Client: The target is the surface composition regulator from Enterobacterales, or possibly one domain of it. Its sequence is: MVNFEKLIIQYGDQYTDFAASTIAFMESQQKAINADEVTKNMPKEKRQFFKERLVHYRHIYRPQQ

The starting binder is an antibody Fv: VH: QVQLVQSGAEVKKPGSSVKVSCKASGYTFTDYYIHWVRQAPGQGLEWMGEILAFRGFTDYNQRFKGRVTITADESTSTAYMELSSLRSEDTAVYYCARGNLPNFQYLDIWGQGTLVTVSS VL: DIVMTQTPLSLSVTPGQPASISCRSSQSLEGFLGFSRVHWYLQKPGQSPQLLIYEASKRFSGVPDRFSGSGSGTDFTLKISRVEAEDVGVYYCMQKEIFTGTFGQGTKLEIK

Structure prediction before any mutation:
Amino acid sequence: MVNFEKLIIQYGDQYTDFAASTIAFMESQQKAINADEVTKNMPKEKRQFFKERLVHYRHIYRPQQ
Amino acid sequence: QVQLVQSGAEVKKPGSSVKVSCKASGYTFTDYYIHWVRQAPGQGLEWMGEILAFRGFTDYNQRFKGRVTITADESTSTAYMELSSLRSEDTAVYYCARGNLPNFQYLDIWGQGTLVTVSS
Amino acid sequence: DIVMTQTPLSLSVTPGQPASISCRSSQSLEGFLGFSRVHWYLQKPGQSPQLLIYEASKRFSGVPDRFSGSGSGTDFTLKISRVEAEDVGVYYCMQKEIFTGTFGQGTKLEIK
């Protein structure tokens, strides 16, 4: 899938936020990305924060329909 | 309208510190990074660091190694850059600029610049 | 740190003629998930810099279509198809990945 897991472990919440922003942007560009699969591959303790930030960035990008 | 307004020009002596402010308006301050970029007279642009006011996430250009501190005050929508142990080489115009979302980091809105002059 | 090297550093162009500015990075700039993190700015005389091109090739809002950007990996180019008097100033490429950003040295464009 992606290298998010290693970088999130290494860099913590700042990188978790960056990942959420990147995924929301990919969704807005209609690129194939499975946010649920990415969430499952995250460290358990980061998943809630990631989901909250993902919702936040989805709102900013206003996914294209 | 989206704008960044910086504090006024400063004259400082070597060895002192300067703190430049950057007040943001027209957008949700915590959604975007604020970057700091300086330009010595007749020289090019130099990236100094960044902050995301949400949680205070910061990153700094290693060249400045602990001389620069970037902070943000959500209640006033203001970012600050403090440069310590000033030298004559720190004479420059200091800009703040808004990074468009964390993952793209392109600087879409710039402040007007703040001249900091360091002289004995 | 990633070094961005611009060529030429100075350019004198007759109005209506094309201009091309090159930016080369010291290492590949294949960004996270394939996004290019190279951006171009113009600083007109006496002004703050302004964004022209983001993600190597995307024109920022309000930028005339005579400006175009291209490139990937280590080699990036800004082109102006027909230079106008308002295009004078210093052009900077910038890379910004996850942490440290760096600018090129700048290219001063003047009108003959």

What kind of site does it face?

Consultant: A mostly helical surface, where aromatic and other hydrophobic side chains lie beside polar and charged ones. Every structure and binding effect we discuss is a computational prediction, not a measurement. H: and L: mark the binder's heavy and light chains, and target residues have no prefix. Numbering is sequential along each chain and follows no antibody scheme. Each step is made from the best design so far, called the reference, and compared with it.

Client: The first step changes H:tyrosine 33 to phenylalanine, H:proline 102 to glycine and L:phenylalanine 32 to methionine. What happens?

Consultant: Predicted affinity falls sharply. In the reference, H:Tyr33 hydrogen-bonds to Gln14, H:Pro102 rests against Tyr57, and L:Phe32 contacts Phe4, Phe18 and Thr22. The mutant cannot be placed reliably, so its contacts are unknown. Losing a hydroxyl, loosening CDR-H3 and removing an aromatic ring could each contribute.

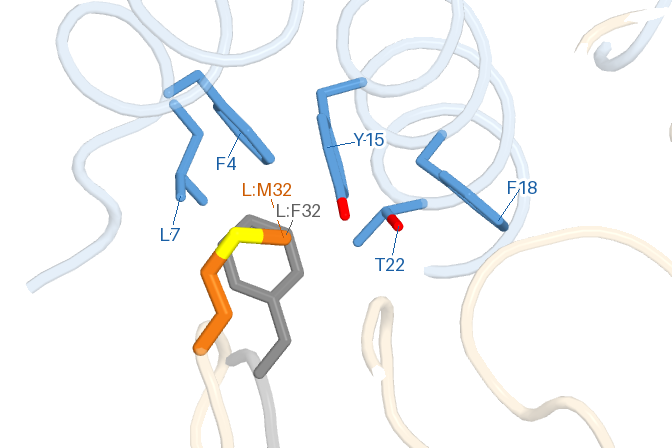
L:phenylalanine 32 to methionine, with the old side chain gray, the new one orange, and target Phe4, Leu7, Tyr15, Phe18 and Thr22 blue. Here and below, any dashes link polar atoms that lie close in one sampled model; some don't hold up in repeat predictions, and the text doesn't count them.

Client: What about L:phenylalanine 35 to valine alone?

Consultant: Predicted binding is reduced. This CDR-L1 ring lies against Phe25 and Met26, whereas valine makes no lasting contact, probably because it is too short. Some contacts appear elsewhere, but the hydrogen bond from H:Asp31 to His56 is lost.

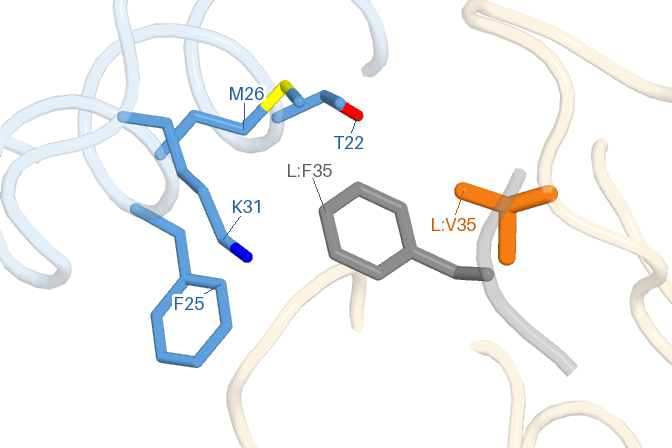
L:phenylalanine 35 to valine, with target Thr22, Phe25, Met26 and Lys31.

Client: And H:phenylalanine 104 to serine with L:phenylalanine 32 to tyrosine?

Consultant: That pair underperforms in silico. Serine removes the CDR-H3 ring that meets Phe25 and Tyr61, while tyrosine adds a hydroxyl to the ring beside Phe4 and Phe18. Both make hydrophobic contacts more polar, a plausible cost, though there is no trustworthy model of the complex to confirm it.

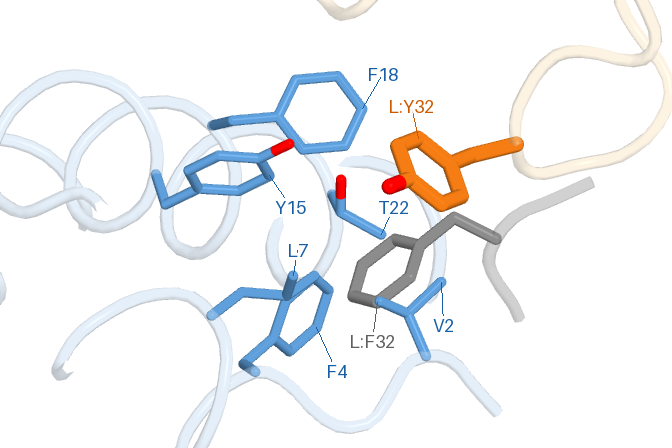
L:phenylalanine 32 to tyrosine, among target residues including Phe4, Phe18 and Thr22.

Client: Next come H:threonine 58 to glutamine and H:asparagine 103 to glutamine.

Consultant: Predicted affinity is lower. H:Asn103 sits against Phe18, Ser21 and Thr22 and hydrogen-bonds to Ser21 and Tyr61. The longer glutamine keeps the Ser21 bond and reaches Phe25, but gives up Phe18 and Tyr61. H:Thr58 only grazes Gln14, and its replacement has no stable partner. Despite gains elsewhere, the salt bridge from H:Arg55 to Asp13 also goes. Either mutation could be responsible.

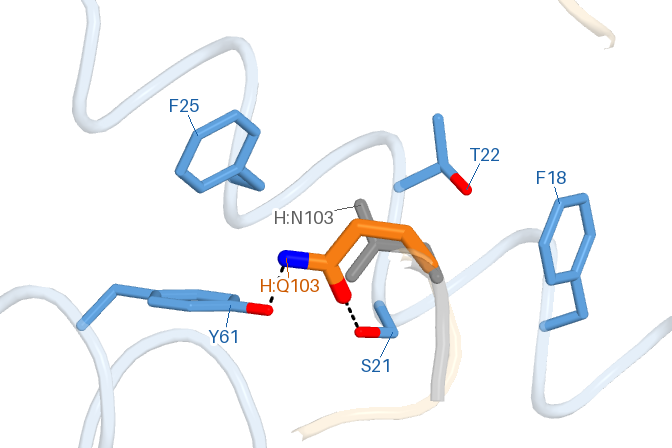
H:asparagine 103 to glutamine, with target Phe18, Ser21, Thr22, Phe25 and Tyr61.

Client: Suppose H:asparagine 103 to glutamine comes with H:aspartate 31 to phenylalanine.

Consultant: This is expected to be a much weaker binder. Phenylalanine cannot reproduce the hydrogen bond from H:Asp31, in CDR-H1, to His56. The larger drop suggests that a bulky hydrophobe suits this position poorly, but the mutation is not isolated and the binding geometry is uncertain.

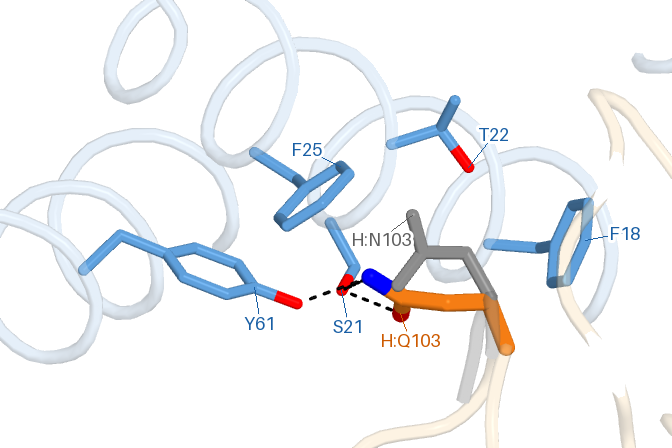
H:asparagine 103 to glutamine, beside target Phe18, Ser21, Thr22, Phe25 and Tyr61.

Client: How do H:tyrosine 33 to threonine and L:phenylalanine 99 to leucine fare?

Consultant: Predicted binding is greatly reduced. H:Tyr33 bonds to Gln14, and L:Phe99 in CDR-L3 leans on Tyr11. Smaller side chains may fall short of those partners, although no dependable arrangement emerges for the mutant.

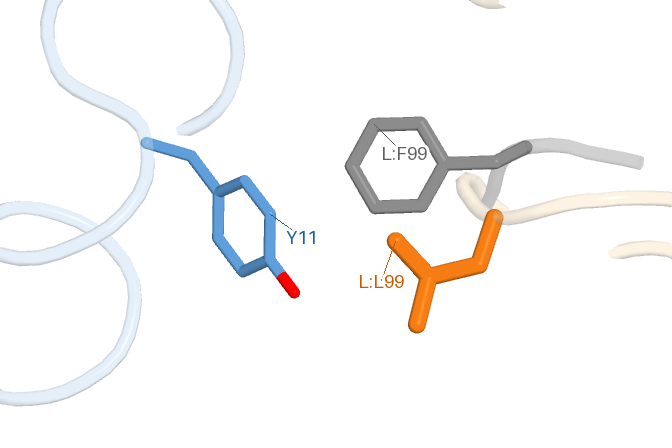
L:phenylalanine 99 to leucine, with target Tyr11.

Client: And H:tyrosine 33 to threonine with L:arginine 37 to tyrosine?

Consultant: Predicted affinity falls. Neither new side chain holds a contact with the target. L:Arg37 only brushes Phe18 to begin with, so the lost bond from H:Tyr33 to Gln14 seems the likelier cause, though the pairing leaves that open.

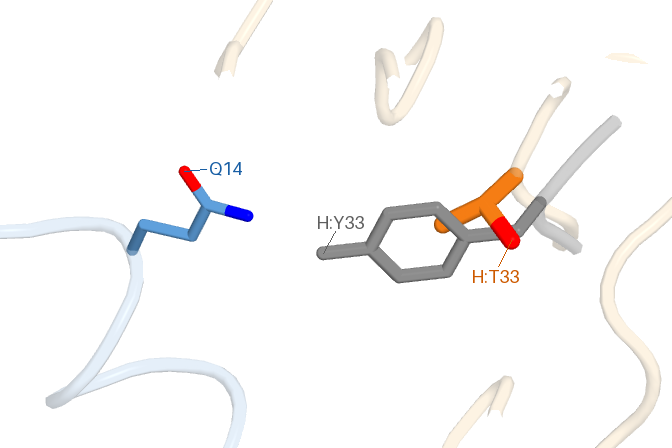
H:tyrosine 33 to threonine, with target Gln14.

Client: What does L:glycine 31 to aspartate do by itself?

Consultant: It underperforms in silico. Neither residue engages the target steadily, so direct contacts do not explain this. Elsewhere, H:Arg55 switches its salt bridge from Asp13 to Glu52, and H:Asp31 touches His56 without hydrogen-bonding to it. The effect may be indirect.

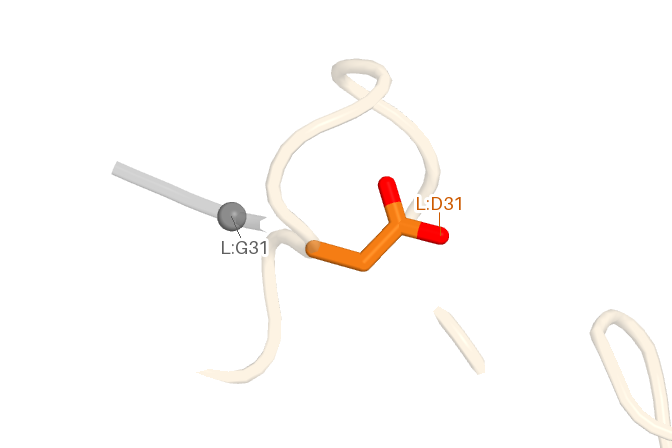
L:glycine 31 to aspartate, with no target residue near enough to draw.

Client: Now take H:phenylalanine 54 to glutamine, H:leucine 101 to tyrosine and L:leucine 33 to phenylalanine.

Consultant: Predicted binding is essentially unchanged, and the starting design remains the reference. H:Gln54 trades packing against Phe49 and Arg53 for a hydrogen bond to Arg53. H:Tyr101 keeps Ile60 and Tyr61. L:Phe33 leaves Val2 but adds Met1, Phe4 and Ile23. With the bonds to His56 and Asp13 also gone, gains and losses may cancel.

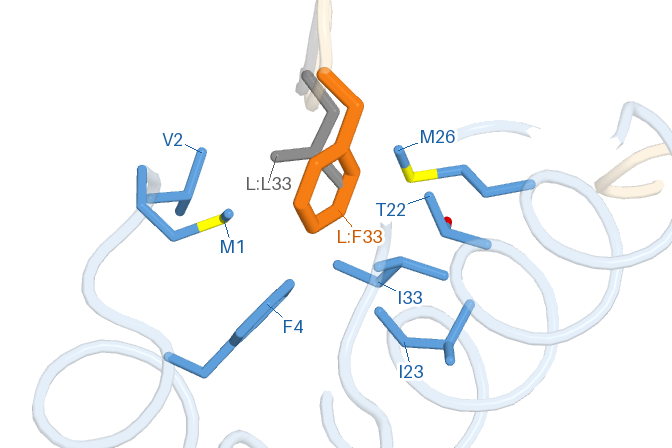
L:leucine 33 to phenylalanine, among target residues including Met1, Phe4, Thr22, Ile23 and Met26.

Client: What about L:isoleucine 98 to proline?

Consultant: Predicted affinity rises, making this the new reference. The isoleucine touches Tyr15 and Phe18, and the proline only Phe18, so its own packing does not explain the gain. However, Gln14 acquires a hydrogen bond from H:Asp59 and a contact from L:Phe99. Proline restricts the backbone and may hold CDR-L3 in a shape that favors these interactions.

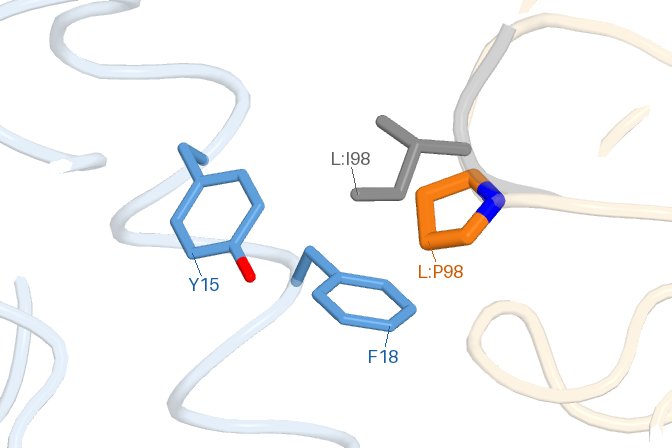
L:isoleucine 98 to proline, with target Tyr15 and Phe18.

Client: The next step combines H:leucine 52 to lysine, H:phenylalanine 57 to tryptophan and H:asparagine 103 to proline.

Consultant: It outperforms the reference in silico, and all three mutations are carried forward. In CDR-H2, H:Leu52 hardly reaches Asp17 and Tyr57. Lysine forms a salt bridge with the former and a hydrogen bond with the latter, although it sits near the positive Arg53. H:Trp57 keeps Asp13, Gln14 and Asp17, and its larger ring adds Phe49. H:Pro103 loses the asparagine's Ser21 bond and Phe18 contact but lies against Thr22 and Phe25, while H:Pro102 picks up Phe18. Charge pairing, broader packing and a stiffer loop may all help, but their shares cannot be separated.

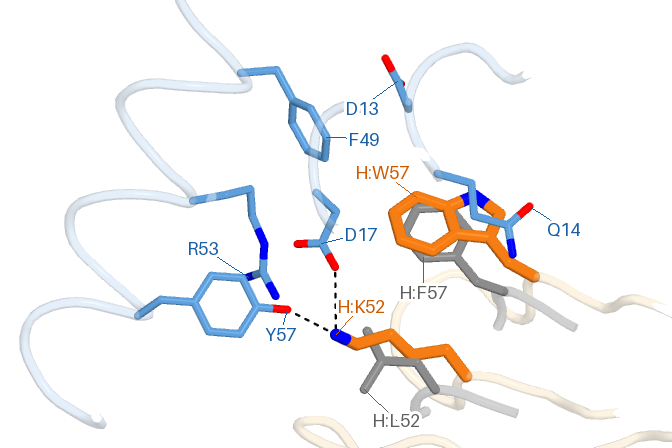
H:phenylalanine 57 to tryptophan and H:leucine 52 to lysine, with target Asp13, Gln14, Asp17, Phe49, Arg53 and Tyr57.

Client: What comes of L:glycine 31 to aspartate with L:leucine 33 to phenylalanine?

Consultant: Predicted affinity holds about level, so neither is kept. L:Phe33 retains Val2 and Met26 and adds Phe4 and Thr22, but neighboring L:Phe32 exchanges Phe18 for Val2. L:Asp31 has no consistent partner. The extra packing brings no evident net benefit.

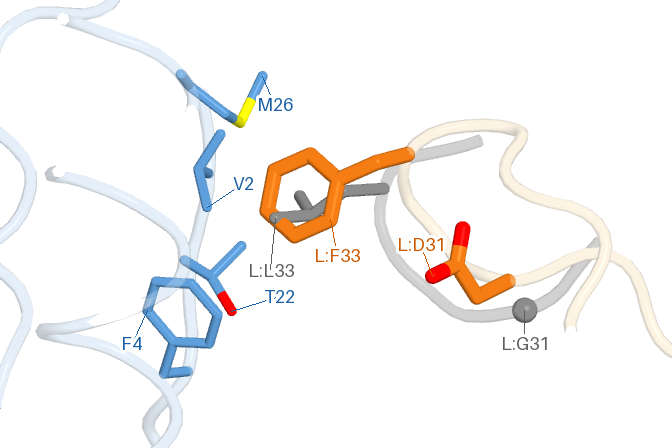
L:leucine 33 to phenylalanine and L:glycine 31 to aspartate, with target Val2, Phe4, Thr22 and Met26.

Client: And H:lysine 52 to asparagine, H:tryptophan 57 to phenylalanine and H:proline 103 to valine?

Consultant: Predicted affinity is far lower. The salt bridge to Asp17 becomes a hydrogen bond, the lysine's bond to Tyr57 disappears, and H:Phe57 does not hold the Asp17 contact. H:Val103 adds Tyr61 and a backbone bond to Ser21, but H:Pro102 loses its own backbone bond there. The bonds from H:Asp31 to His56 and H:Tyr33 to Gln14 also vanish. Together, the mutations appear to unravel a polar network.

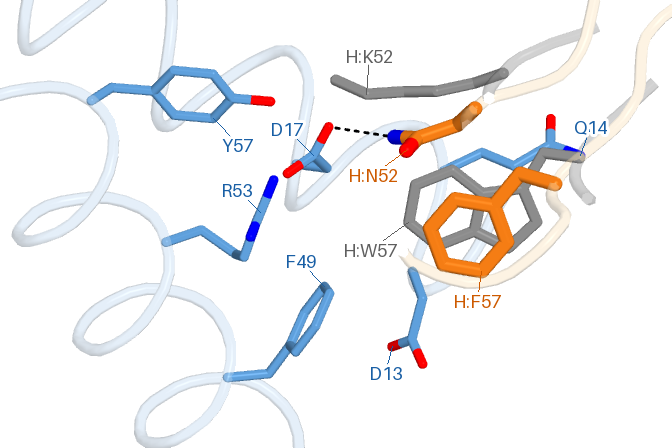
H:tryptophan 57 to phenylalanine and H:lysine 52 to asparagine, with target Asp13, Gln14, Asp17, Phe49, Arg53 and Tyr57.

Client: How about H:tryptophan 57 to leucine with H:aspartate 59 to leucine?

Consultant: A far weaker binder is expected. H:Leu57 still meets Asp13 and Gln14 but misses Asp17 and Phe49. H:Leu59 touches Gln14 without the aspartate's hydrogen bond, and Gln14 also loses H:Tyr33 and L:Phe99. Surrounding a polar amide with side chains that cannot bond to it is probably costly, as is shrinking the packing surface.

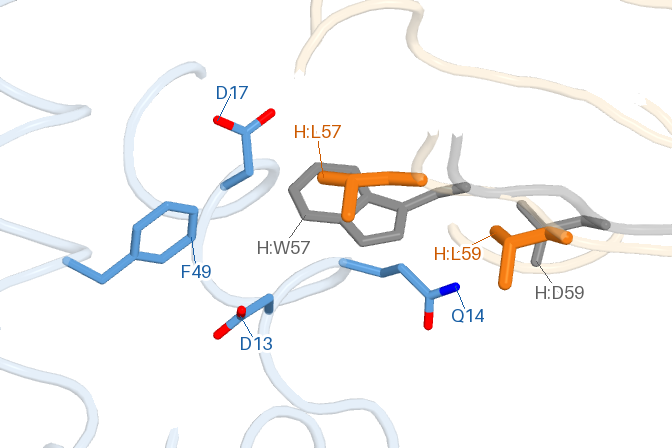
H:tryptophan 57 to leucine and H:aspartate 59 to leucine, with target Asp13, Gln14, Asp17 and Phe49.

Client: What happens with H:tyrosine 33 to arginine and L:glycine 31 to aspartate?

Consultant: Predicted binding is improved, and both enter the reference. H:Arg33 preserves the hydrogen bond to Gln14, while L:Asp31 still has no settled contact. L:Phe32 loses Phe18, and L:Phe35 loses Phe25 and Met26, so the contacts do not account for the gain. Arginine has the reach that threonine lacks and the donor groups that phenylalanine lacks, and its charge may suit the helix bearing Asp13 and Asp17. Still, it is never tried alone, so the credit stays with the pair.

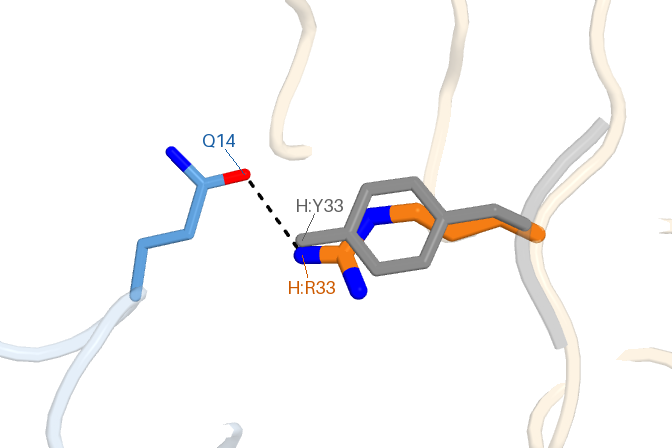
H:tyrosine 33 to arginine, with target Gln14.

Client: And H:phenylalanine 54 to tryptophan with H:proline 103 to isoleucine?

Consultant: Predicted affinity falls steeply, so the reference stands. H:Trp54 meets Phe49 and Arg53 just as the phenylalanine does, and H:Ile103 keeps Thr22 and Phe25 while adding Phe18. The losses lie elsewhere: H:Lys52 gives up its salt bridge with Asp17 and its hydrogen bond to Tyr57, and H:Asp31 no longer bonds to His56. The added bulk, or the loss of proline's rigidity, may shift the loops enough to break these polar contacts.

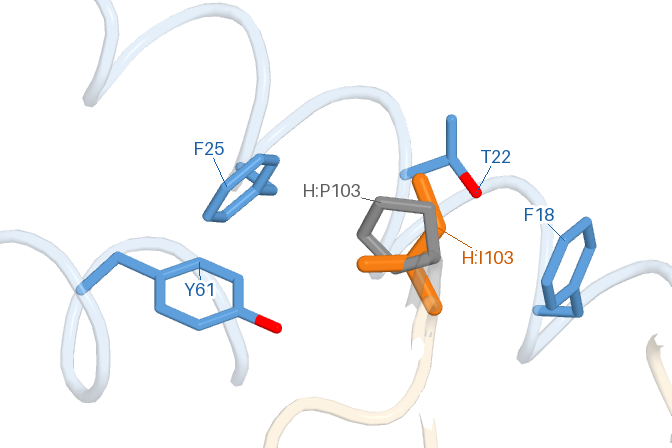
H:proline 103 to isoleucine, with target Phe18, Thr22, Phe25 and Tyr61.

Client: Which design is best overall?

Consultant: The current reference, whose predicted affinity is far higher than the starting design's. It carries H:Arg33, H:Lys52, H:Trp57, H:Pro103, L:Asp31 and L:Pro98, and its sequence is: VH: QVQLVQSGAEVKKPGSSVKVSCKASGYTFTDYRIHWVRQAPGQGLEWMGEIKAFRGWTDYNQRFKGRVTITADESTSTAYMELSSLRSEDTAVYYCARGNLPPFQYLDIWGQGTLVTVSS VL: DIVMTQTPLSLSVTPGQPASISCRSSQSLEDFLGFSRVHWYLQKPGQSPQLLIYEASKRFSGVPDRFSGSGSGTDFTLKISRVEAEDVGVYYCMQKEPFTGTFGQGTKLEIK

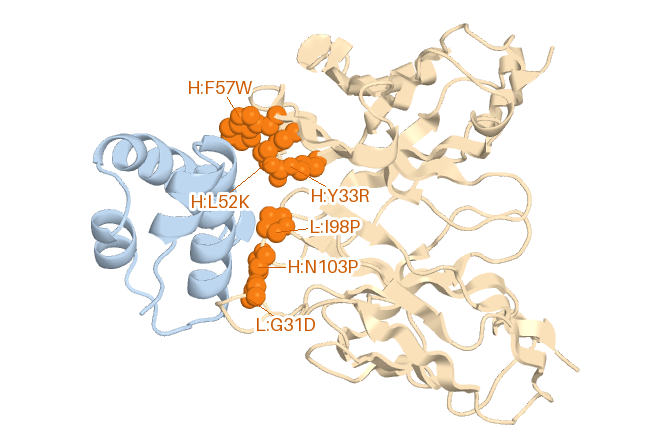
The whole final complex, with the target pale blue, the binder pale orange, and side chains that differ from the start as orange spheres.

Client: So what does this target want from a binder?

Consultant: Around Asp13, Gln14 and Asp17, the predictions favor complementary charges and hydrogen bonds. H:Arg55 pairs with Asp13 and H:Lys52 with Asp17, while Gln14 takes a long donor, H:Arg33, and an acceptor, H:Asp59. Beside them, the large aromatics H:Trp57 and H:Phe54 cover Phe49, and the small, polar H:Asp31 bonds to His56.

Over the more hydrophobic surface, they favor nonpolar side chains and proline in the loops. H:Leu101 meets Tyr57, Ile60 and Tyr61, and H:Pro102, H:Pro103 and H:Phe104 span Phe18 to Phe25. L:Pro98 and L:Phe99 cover Tyr11, Tyr15 and Phe18, while L:Phe32 and L:Leu33 gather around Phe4.

The predictions argue against stripping polar partners from Gln14, Asp17 or His56, and generally against shrinking interface aromatics, though extra bulk is no guarantee of a gain. L:Phe35 is preferred to valine in the starting design, yet its contacts are absent from the final one. Most of the other preferences come from combined mutations, so they support the overall pattern more firmly than any single residue.